The target is a transglycosylase from Bacillus, or possibly one domain of it. The site is mostly helical, with contributions from a strand and a short loop.

Target sequence: MRKRTIVTCDKCSGSFVFKPLKRKLSDGIEMHYIKCRHCYKETVSYYIDGNIRQQIKANEVKRKGLQKRMVNAESKEEIESYVEQINKLSEDVGVQMDQLKVRIEKRGED

The binder is a nanobody (VHH) of 121 residues, starting from this sequence: EVQLVESGGGLVQPGRSLTLSCAASGFTLSDALGTWYRQAPGKQRELVAFIVEEKIMYADSVKGRFTISRDNAKNSIYLQMNSLRPEDTALYYCAALRLEFDPPEGKDQYWGQGTQVTVSS

The two are predicted to dock like this:
Amino acid sequence: MRKRTIVTCDKCSGSFVFKPLKRKLSDGIEMHYIKCRHCYKETVSYYIDGNIRQQIKANEVKRKGLQKRMVNAESKEEIESYVEQINKLSEDVGVQMDQLKVRIEKRGED
Amino acid sequence: EVQLVESGGGLVQPGRSLTLSCAASGFTLSDALGTWYRQAPGKQRELVAFIVEEKIMYADSVKGRFTISRDNAKNSIYLQMNSLRPEDTALYYCAALRLEFDPPEGKDQYWGQGTQVTVSS
């Protein structure tokens, strides 16, 4: 279970319990955000679309395969290789999420 | 916020023992690969020990002397270092690799700040 986390609002400096919220946007995009309970500022945590969701699902299969390989590894070099591969999967998703965020937030300015 | 905090380093004489601790907050260590690394001055960082599920592995240089363990109730991993030698002198890092992707964090691997172990007469 996720434990309760206190965060500080960057607008009003008030502290509040982290509570993730989500809102559906157009084209299957979800915005995940938090809302300050003091000044009501919304802060985006990340956006996700259908393509990124599918990549995350595909990566889950790969991660579980790599985890099983780690359990059966015979050398530290194998472990280090599997760690690197898992990190790569996440970095690739992170790049896609960053690109999506830039595109959406630029669209909102136009 | 995800955090790893190491403790237990110090100056000890050869042949003595130390226990390093690494406490995690912001995620559950039992769902992660836990690793101890070390880096001596002028050398590359090297893996010392790891734990994932029930699998444990050690670098050859520490096998039989060091023991990695996990305490899920304290959300911590430990490194028991026995029969310490001067060549074990290094900055020891705890690292964790989360095995499930968590979009709010945007990354899987986390590092502590390190704790110094010095083995000298």

Numbering is sequential along each chain and follows no antibody scheme. Every structure and every change in binding here comes from computation, not measurement. Each trial makes one replacement in the parent, the best nanobody so far, and is compared with it.

## Trial 1

Problem: What does replacing Q with L at position 109, in CDR3, do?

Solution: The replacement is computed to be neutral, so the parent stays. Q109 hydrogen-bonds to target N87. L109 packs against target V83 and N87 and makes a backbone hydrogen bond to N87, which may compensate for losing the amide.

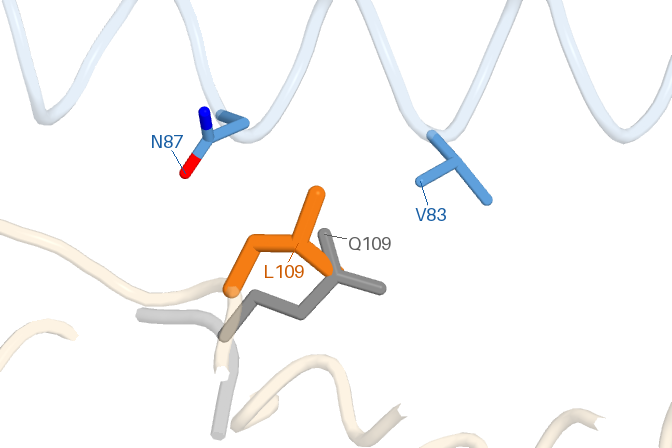
Q to L at position 109, with the old side chain gray, the new one orange, and target V83 and N87 blue. Each close-up shows one of several predicted models, with close polar atoms joined by dashes; a bond that most other predictions lack is treated as absent in the text.

## Trial 2

Problem: How does E to H at position 53, in CDR2, fare?

Solution: No real change is predicted, and E53 stays. Its hydrogen bond to target Q67 disappears, and H53 finds no lasting partner. New contacts may offset this: binder E46 forms a salt bridge with target K76, binder L47 packs against K76, and binder R98 makes a backbone hydrogen bond to target R63.

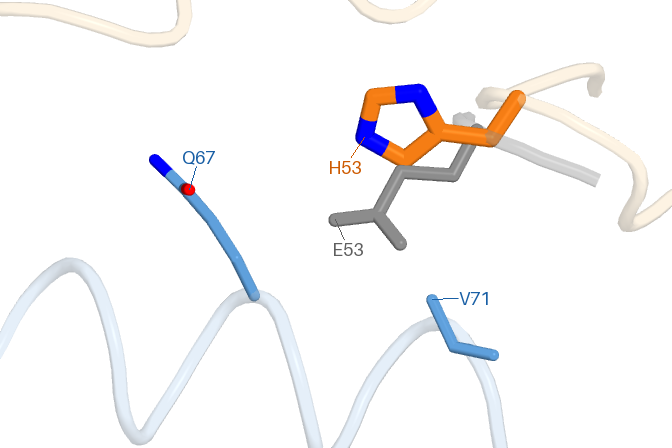
E to H at position 53, beside target Q67 and V71.

## Trial 3

Problem: What follows from F to N at position 101, in CDR3?

Solution: This is computed to be strongly unfavorable and is dropped. F101 rests on a largely hydrophobic patch of target I56, S90, V93 and M97. The variant cannot be placed reliably on the target, so its contacts are unknown. A small polar amide is probably a poor match for that patch.

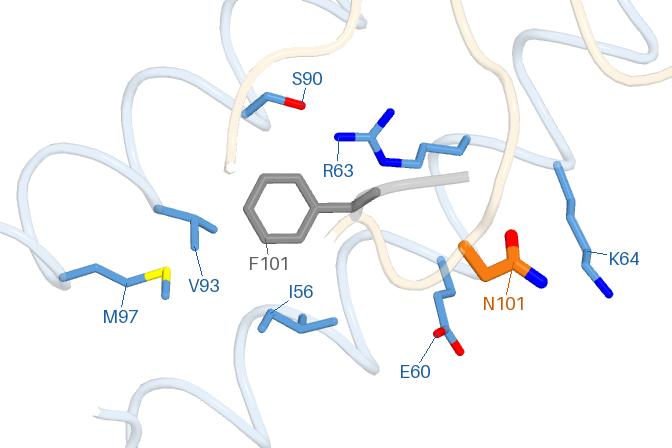
F to N at position 101, laid onto the parent's pose, with target I56, S90, V93 and M97 among the residues shown.

## Trial 4

Problem: What is the effect of D to N at position 108, in CDR3?

Solution: The replacement is computed to be favorable, and N108 is carried forward. D108 has a salt bridge with target R63 and a hydrogen bond to target S90. N108 instead packs against target I86, while binder L99 gains a backbone hydrogen bond to R63. A neutral amide may cost less to withdraw from water than a carboxylate, and may free R63 for its new partner.

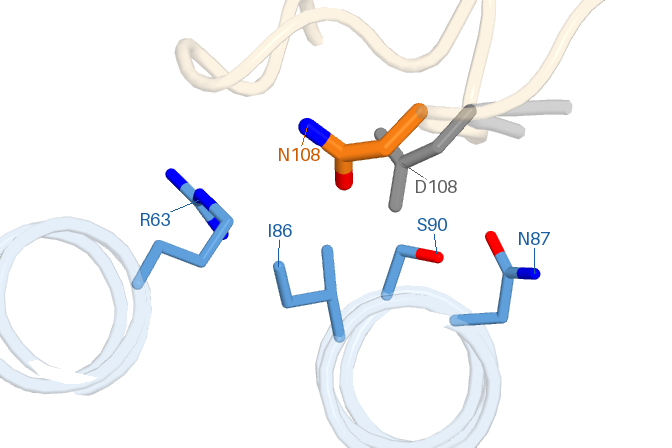
D to N at position 108, with target R63, I86, N87 and S90.

## Trial 5

Problem: How does P to A at position 104, in CDR3, compare with the parent?

Solution: Alanine is computed to be favorable, and this variant becomes the parent. Both residues lie against target Y46, but neighboring binder P103 now also reaches target M97. Removing one of two consecutive prolines may let the loop settle more comfortably.

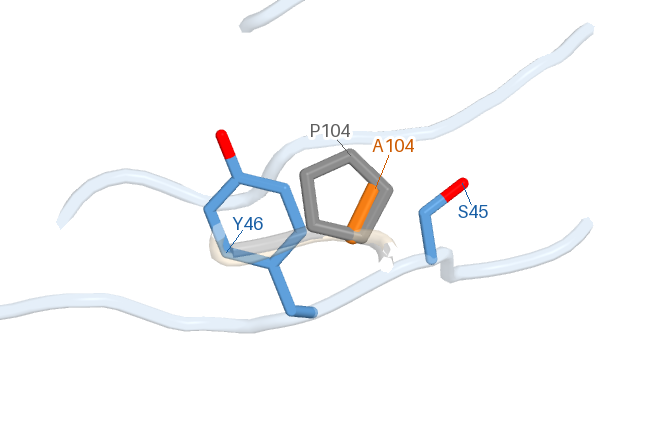
P to A at position 104, beside target S45 and Y46.

## Trial 6

Problem: What happens with L to K at position 33, in CDR1?

Solution: The computed effect is neutral, and L33 remains. Lysine packs against target M70 as leucine does, presumably through its hydrocarbon stem. Binder L99 gains contact with target K64, while binder P103 loses target M97.

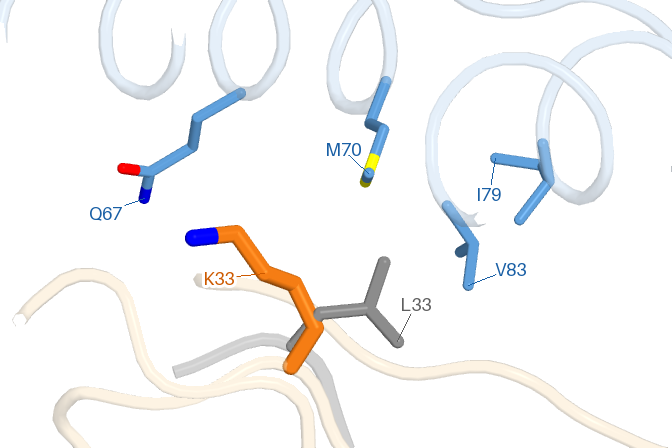
L to K at position 33, with target Q67, M70, I79 and V83.

## Trial 7

Problem: Does F to V at position 50, in CDR2, alter predicted binding?

Solution: It is computed to make little difference, so F50 stays. Either side chain meets target I79, suggesting that this contact needs no aromatic ring. Binder L47 and A59 also gain packing against target K76, which may make up for the smaller residue.

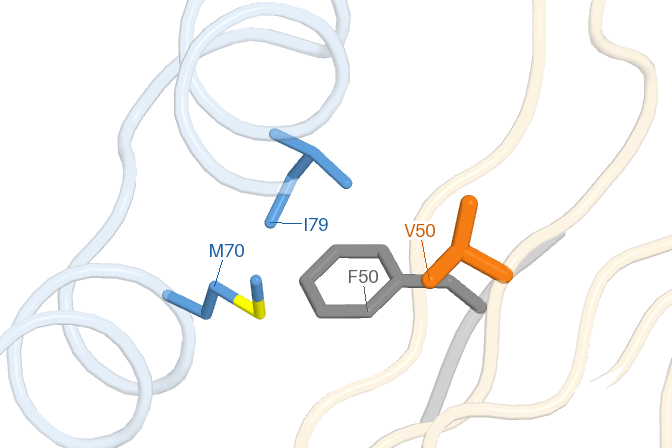
F to V at position 50, near target M70 and I79.

## Trial 8

Problem: What does K to T at position 107, in CDR3, do?

Solution: Threonine is computed to be unfavorable and is not kept. Both residues only graze target S90, so direct contacts do not explain the result. Binder N108 loses its packing against target I86, hinting that the β-branched side chain shifts the loop.

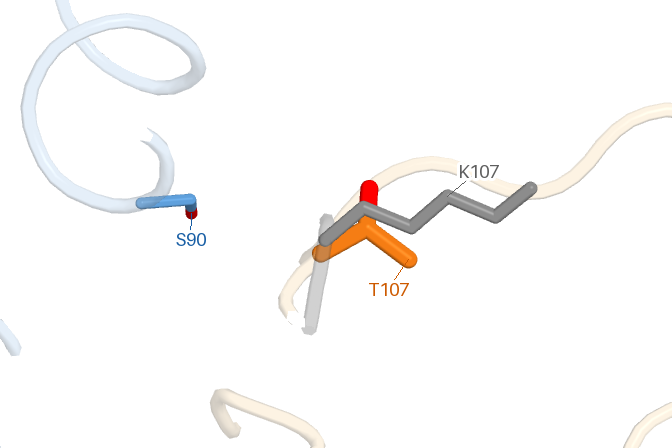
K to T at position 107, near target S90.

## Trial 9

Problem: How does L to I at position 97, in CDR3, fare?

Solution: The two are computed to be about equivalent, and the parent keeps L97. Both isomers cover target V83 and I86, a natural match for aliphatic side chains. Binder N108 again loses I86, this time without an evident cost.

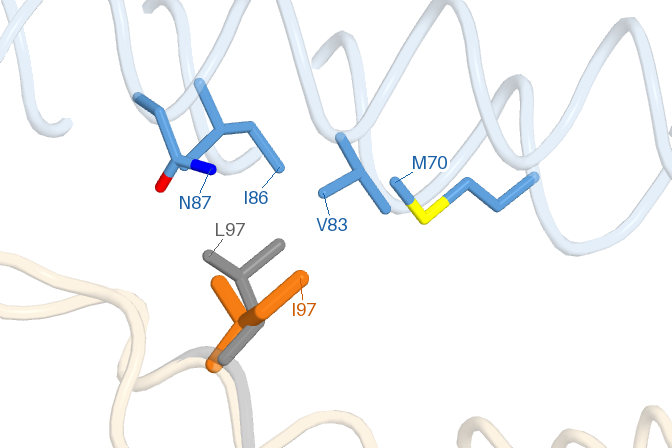
L to I at position 97, with target M70, V83, I86 and N87.

## Trial 10

Problem: What comes of E to V at position 100, in CDR3?

Solution: The prediction is neutral, leaving the parent unchanged. E100 only brushes target R63, and V100 is similarly peripheral to target E60 and R63. The negative charge appears to contribute little.

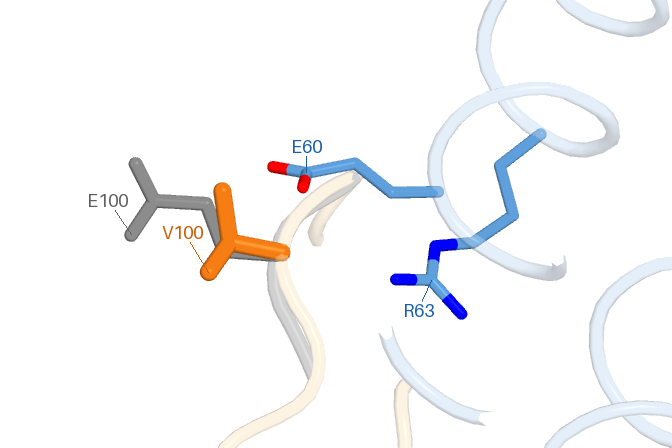
E to V at position 100, near target E60 and R63.

## Trial 11

Problem: What is the effect of Q to Y at position 109, in CDR3?

Solution: This replacement is computed to be unfavorable, so Q109 stays. Tyrosine trades the hydrogen bond to target N87 for packing against target V83 and N87. Binder L47 and M57 gain target K76 and I79, respectively, while binder N108 loses target I86. Leucine packs similarly here but retains a hydrogen bond to N87, so the missing bond or the ring's bulk may be responsible.

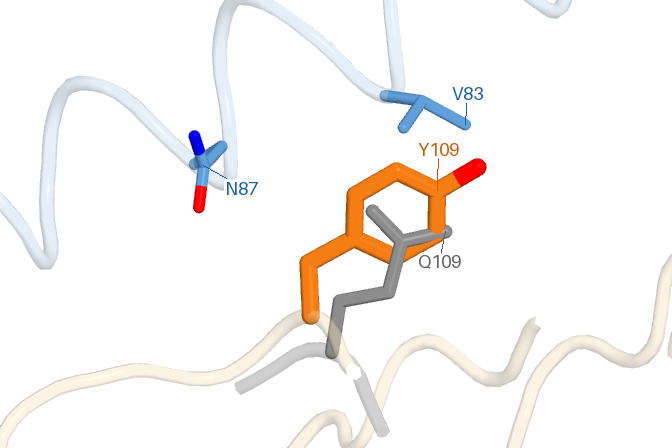
Q to Y at position 109, beside target V83 and N87.

## Trial 12

Problem: How does E to Y at position 100, in CDR3, compare with the parent?

Solution: Tyrosine is computed to be neutral and is not adopted. Like glutamate, it hardly reaches target R63. Acidic, aliphatic and aromatic residues all fare alike, probably because this side chain lies outside the main interface.

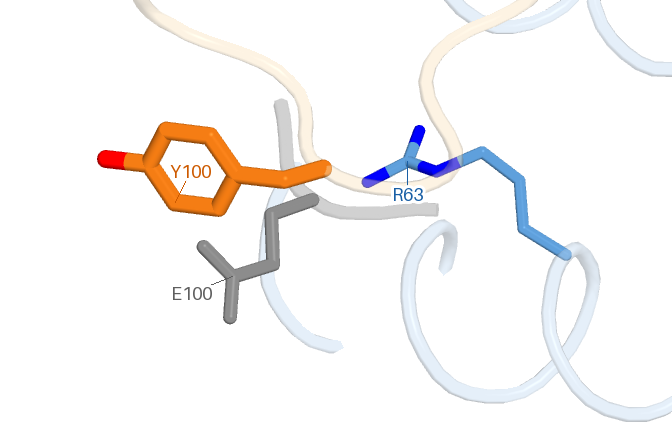
E to Y at position 100, near target R63.

## Trial 13

Problem: What happens with F to G at position 101, in CDR3?

Solution: The computed outcome is highly unfavorable, and F101 remains. Glycine gives up the packing against target I56, S90, V93 and M97 and merely skims target R63. Binder P103 reaches target I56, binder M57 meets target I79, and binder Q109 gains a backbone hydrogen bond to target N87. These additions apparently cannot replace the ring.

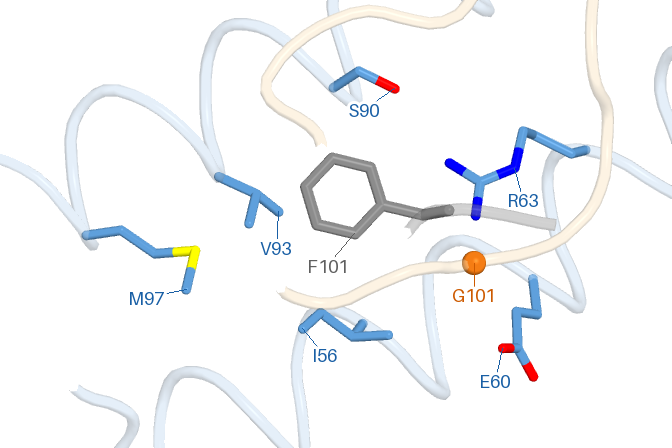
F to G at position 101, with target I56, E60, R63, S90, V93 and M97.

## Trial 14

Problem: What follows from F to L at position 101, in CDR3?

Solution: Even leucine is computed to be strongly unfavorable, and it is discarded. It keeps target I56 and V93 but misses S90 and M97, and binder L99 loses its backbone hydrogen bond to target R63. Hydrophobicity alone seems insufficient, and the ring's size and flat shape probably matter.

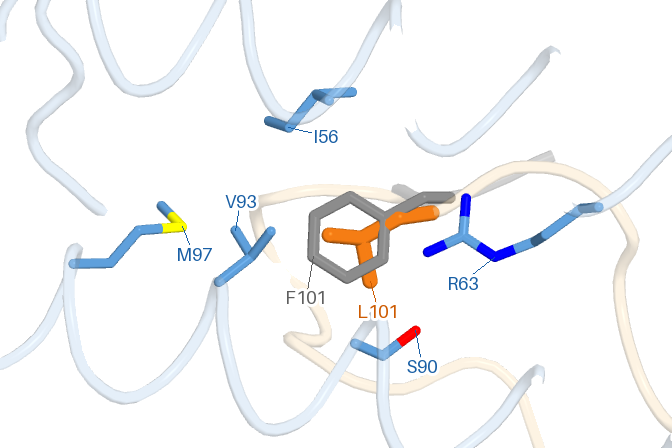
F to L at position 101, with target I56, R63, S90, V93 and M97.

## Trial 15

Problem: What does L to F at position 99, in CDR3, do?

Solution: Phenylalanine is computed to be favorable and joins the parent. It retains leucine's backbone hydrogen bond to target R63 and packing against target Q67, and extends to target M70 and I86. Binder V52 also meets M70, and target K76 exchanges binder M57 for L47. The larger ring plausibly fills hydrophobic space that leucine leaves open.

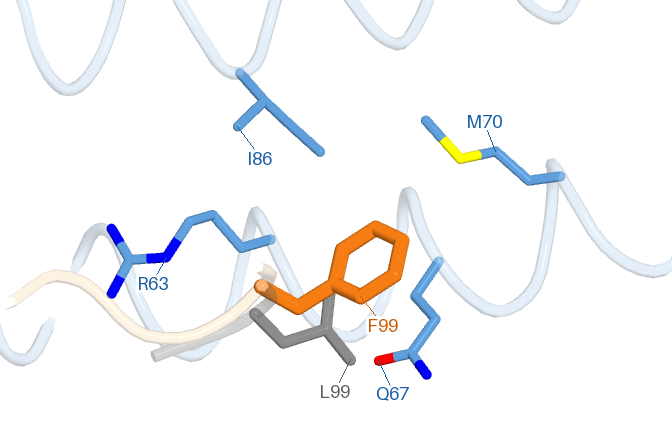
L to F at position 99, with target R63, Q67, M70 and I86.

## Trial 16

Problem: How does P to H at position 103, in CDR3, fare?

Solution: The parent keeps P103, as histidine is computed to be unfavorable. Proline lies against target Y46 and M97. Histidine keeps Y46 but swaps M97 for target I56, and binder A104 loses Y46. A larger, more polar residue without proline's backbone constraint may disturb the fit of this turn.

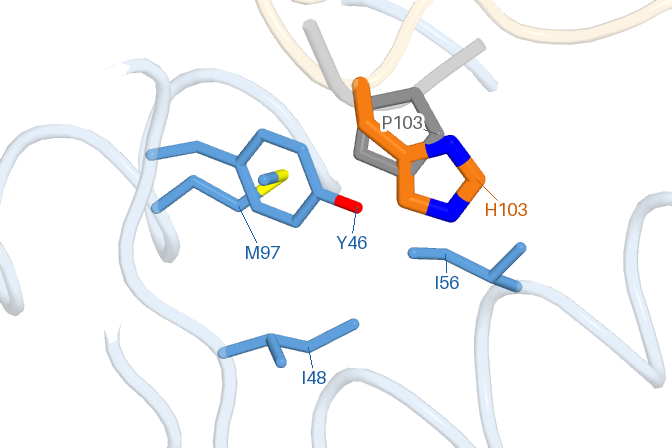
P to H at position 103, with target Y46, I48, I56 and M97.

## Trial 17

Problem: Does K to R at position 55, in CDR2, alter predicted binding?

Solution: No appreciable change is computed, and K55 stays. Both residues pack against target V71 and hydrogen-bond to the backbone of target A73. A long stem ending in a hydrogen-bond donor seems to serve in either form.

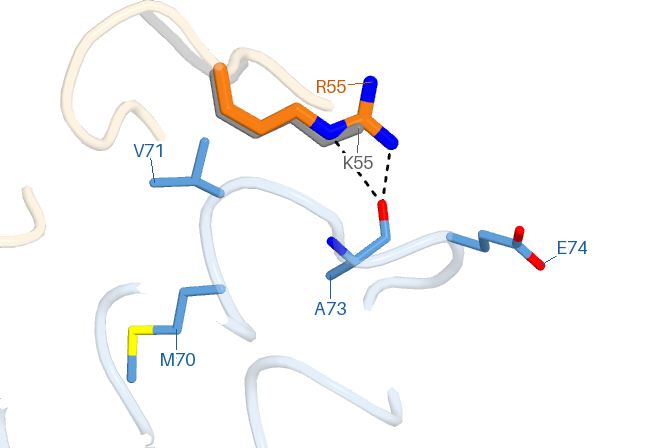
K to R at position 55, with target M70, V71, A73 and E74.

## Trial 18

Problem: What comes of M to Q at position 57, in CDR2?

Solution: The replacement is computed to be neutral and is not carried forward. M57 rests on target loop residues E74 and S75, whereas Q57 hydrogen-bonds to the backbone of E74. The polar contact appears to be worth about as much as the packing.

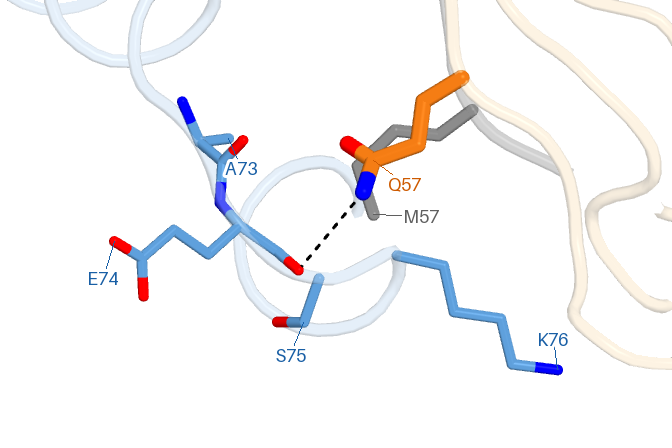
M to Q at position 57, with target A73, E74, S75 and K76.

## The resulting design

The best design combines D to N at position 108, P to A at position 104 and L to F at position 99. It is computed to be far more favorable than the start, and its interface is predicted with confidence.

Final sequence: EVQLVESGGGLVQPGRSLTLSCAASGFTLSDALGTWYRQAPGKQRELVAFIVEEKIMYADSVKGRFTISRDNAKNSIYLQMNSLRPEDTALYYCAALRFEFDPAEGKNQYWGQGTQVTVSS

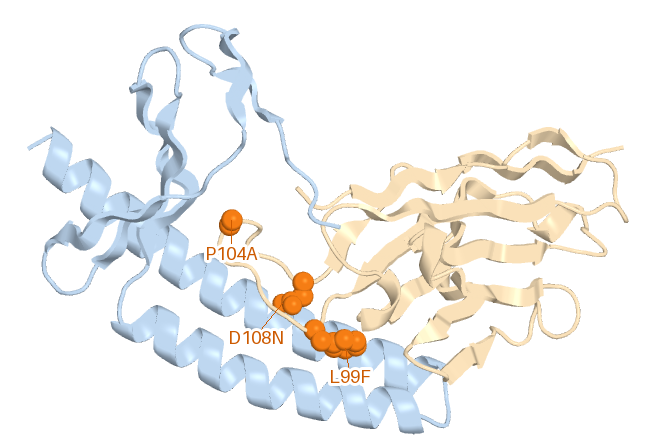
The whole final complex, with the target pale blue, the binder pale orange and the side chains that differ from the start as orange spheres.

## What this target wants

The predictions favor a CDR3 that lays aromatic rings on the hydrophobic parts of the target's helices. Binder position 101 is the most sensitive one tried and prefers phenylalanine, against target I56, S90 and V93. A second phenylalanine at binder position 99 spans target Q67, M70 and I86. Around these, the favored binder residues are P103 and A104 against target Y46, an uncharged N108, and leucine or isoleucine at position 97 against target V83 and I86. At binder position 109, variants that keep a hydrogen bond to target N87 fare best.

Binder positions 33, 50, 53, 55, 57 and 100 tolerate the replacements tried, without predicted gain. The predictions argue against a smaller residue at binder position 101, even a hydrophobic one, and against histidine at 103, threonine at 107 and tyrosine at 109. They also caution against keeping aspartate at 108 merely because it forms a salt bridge.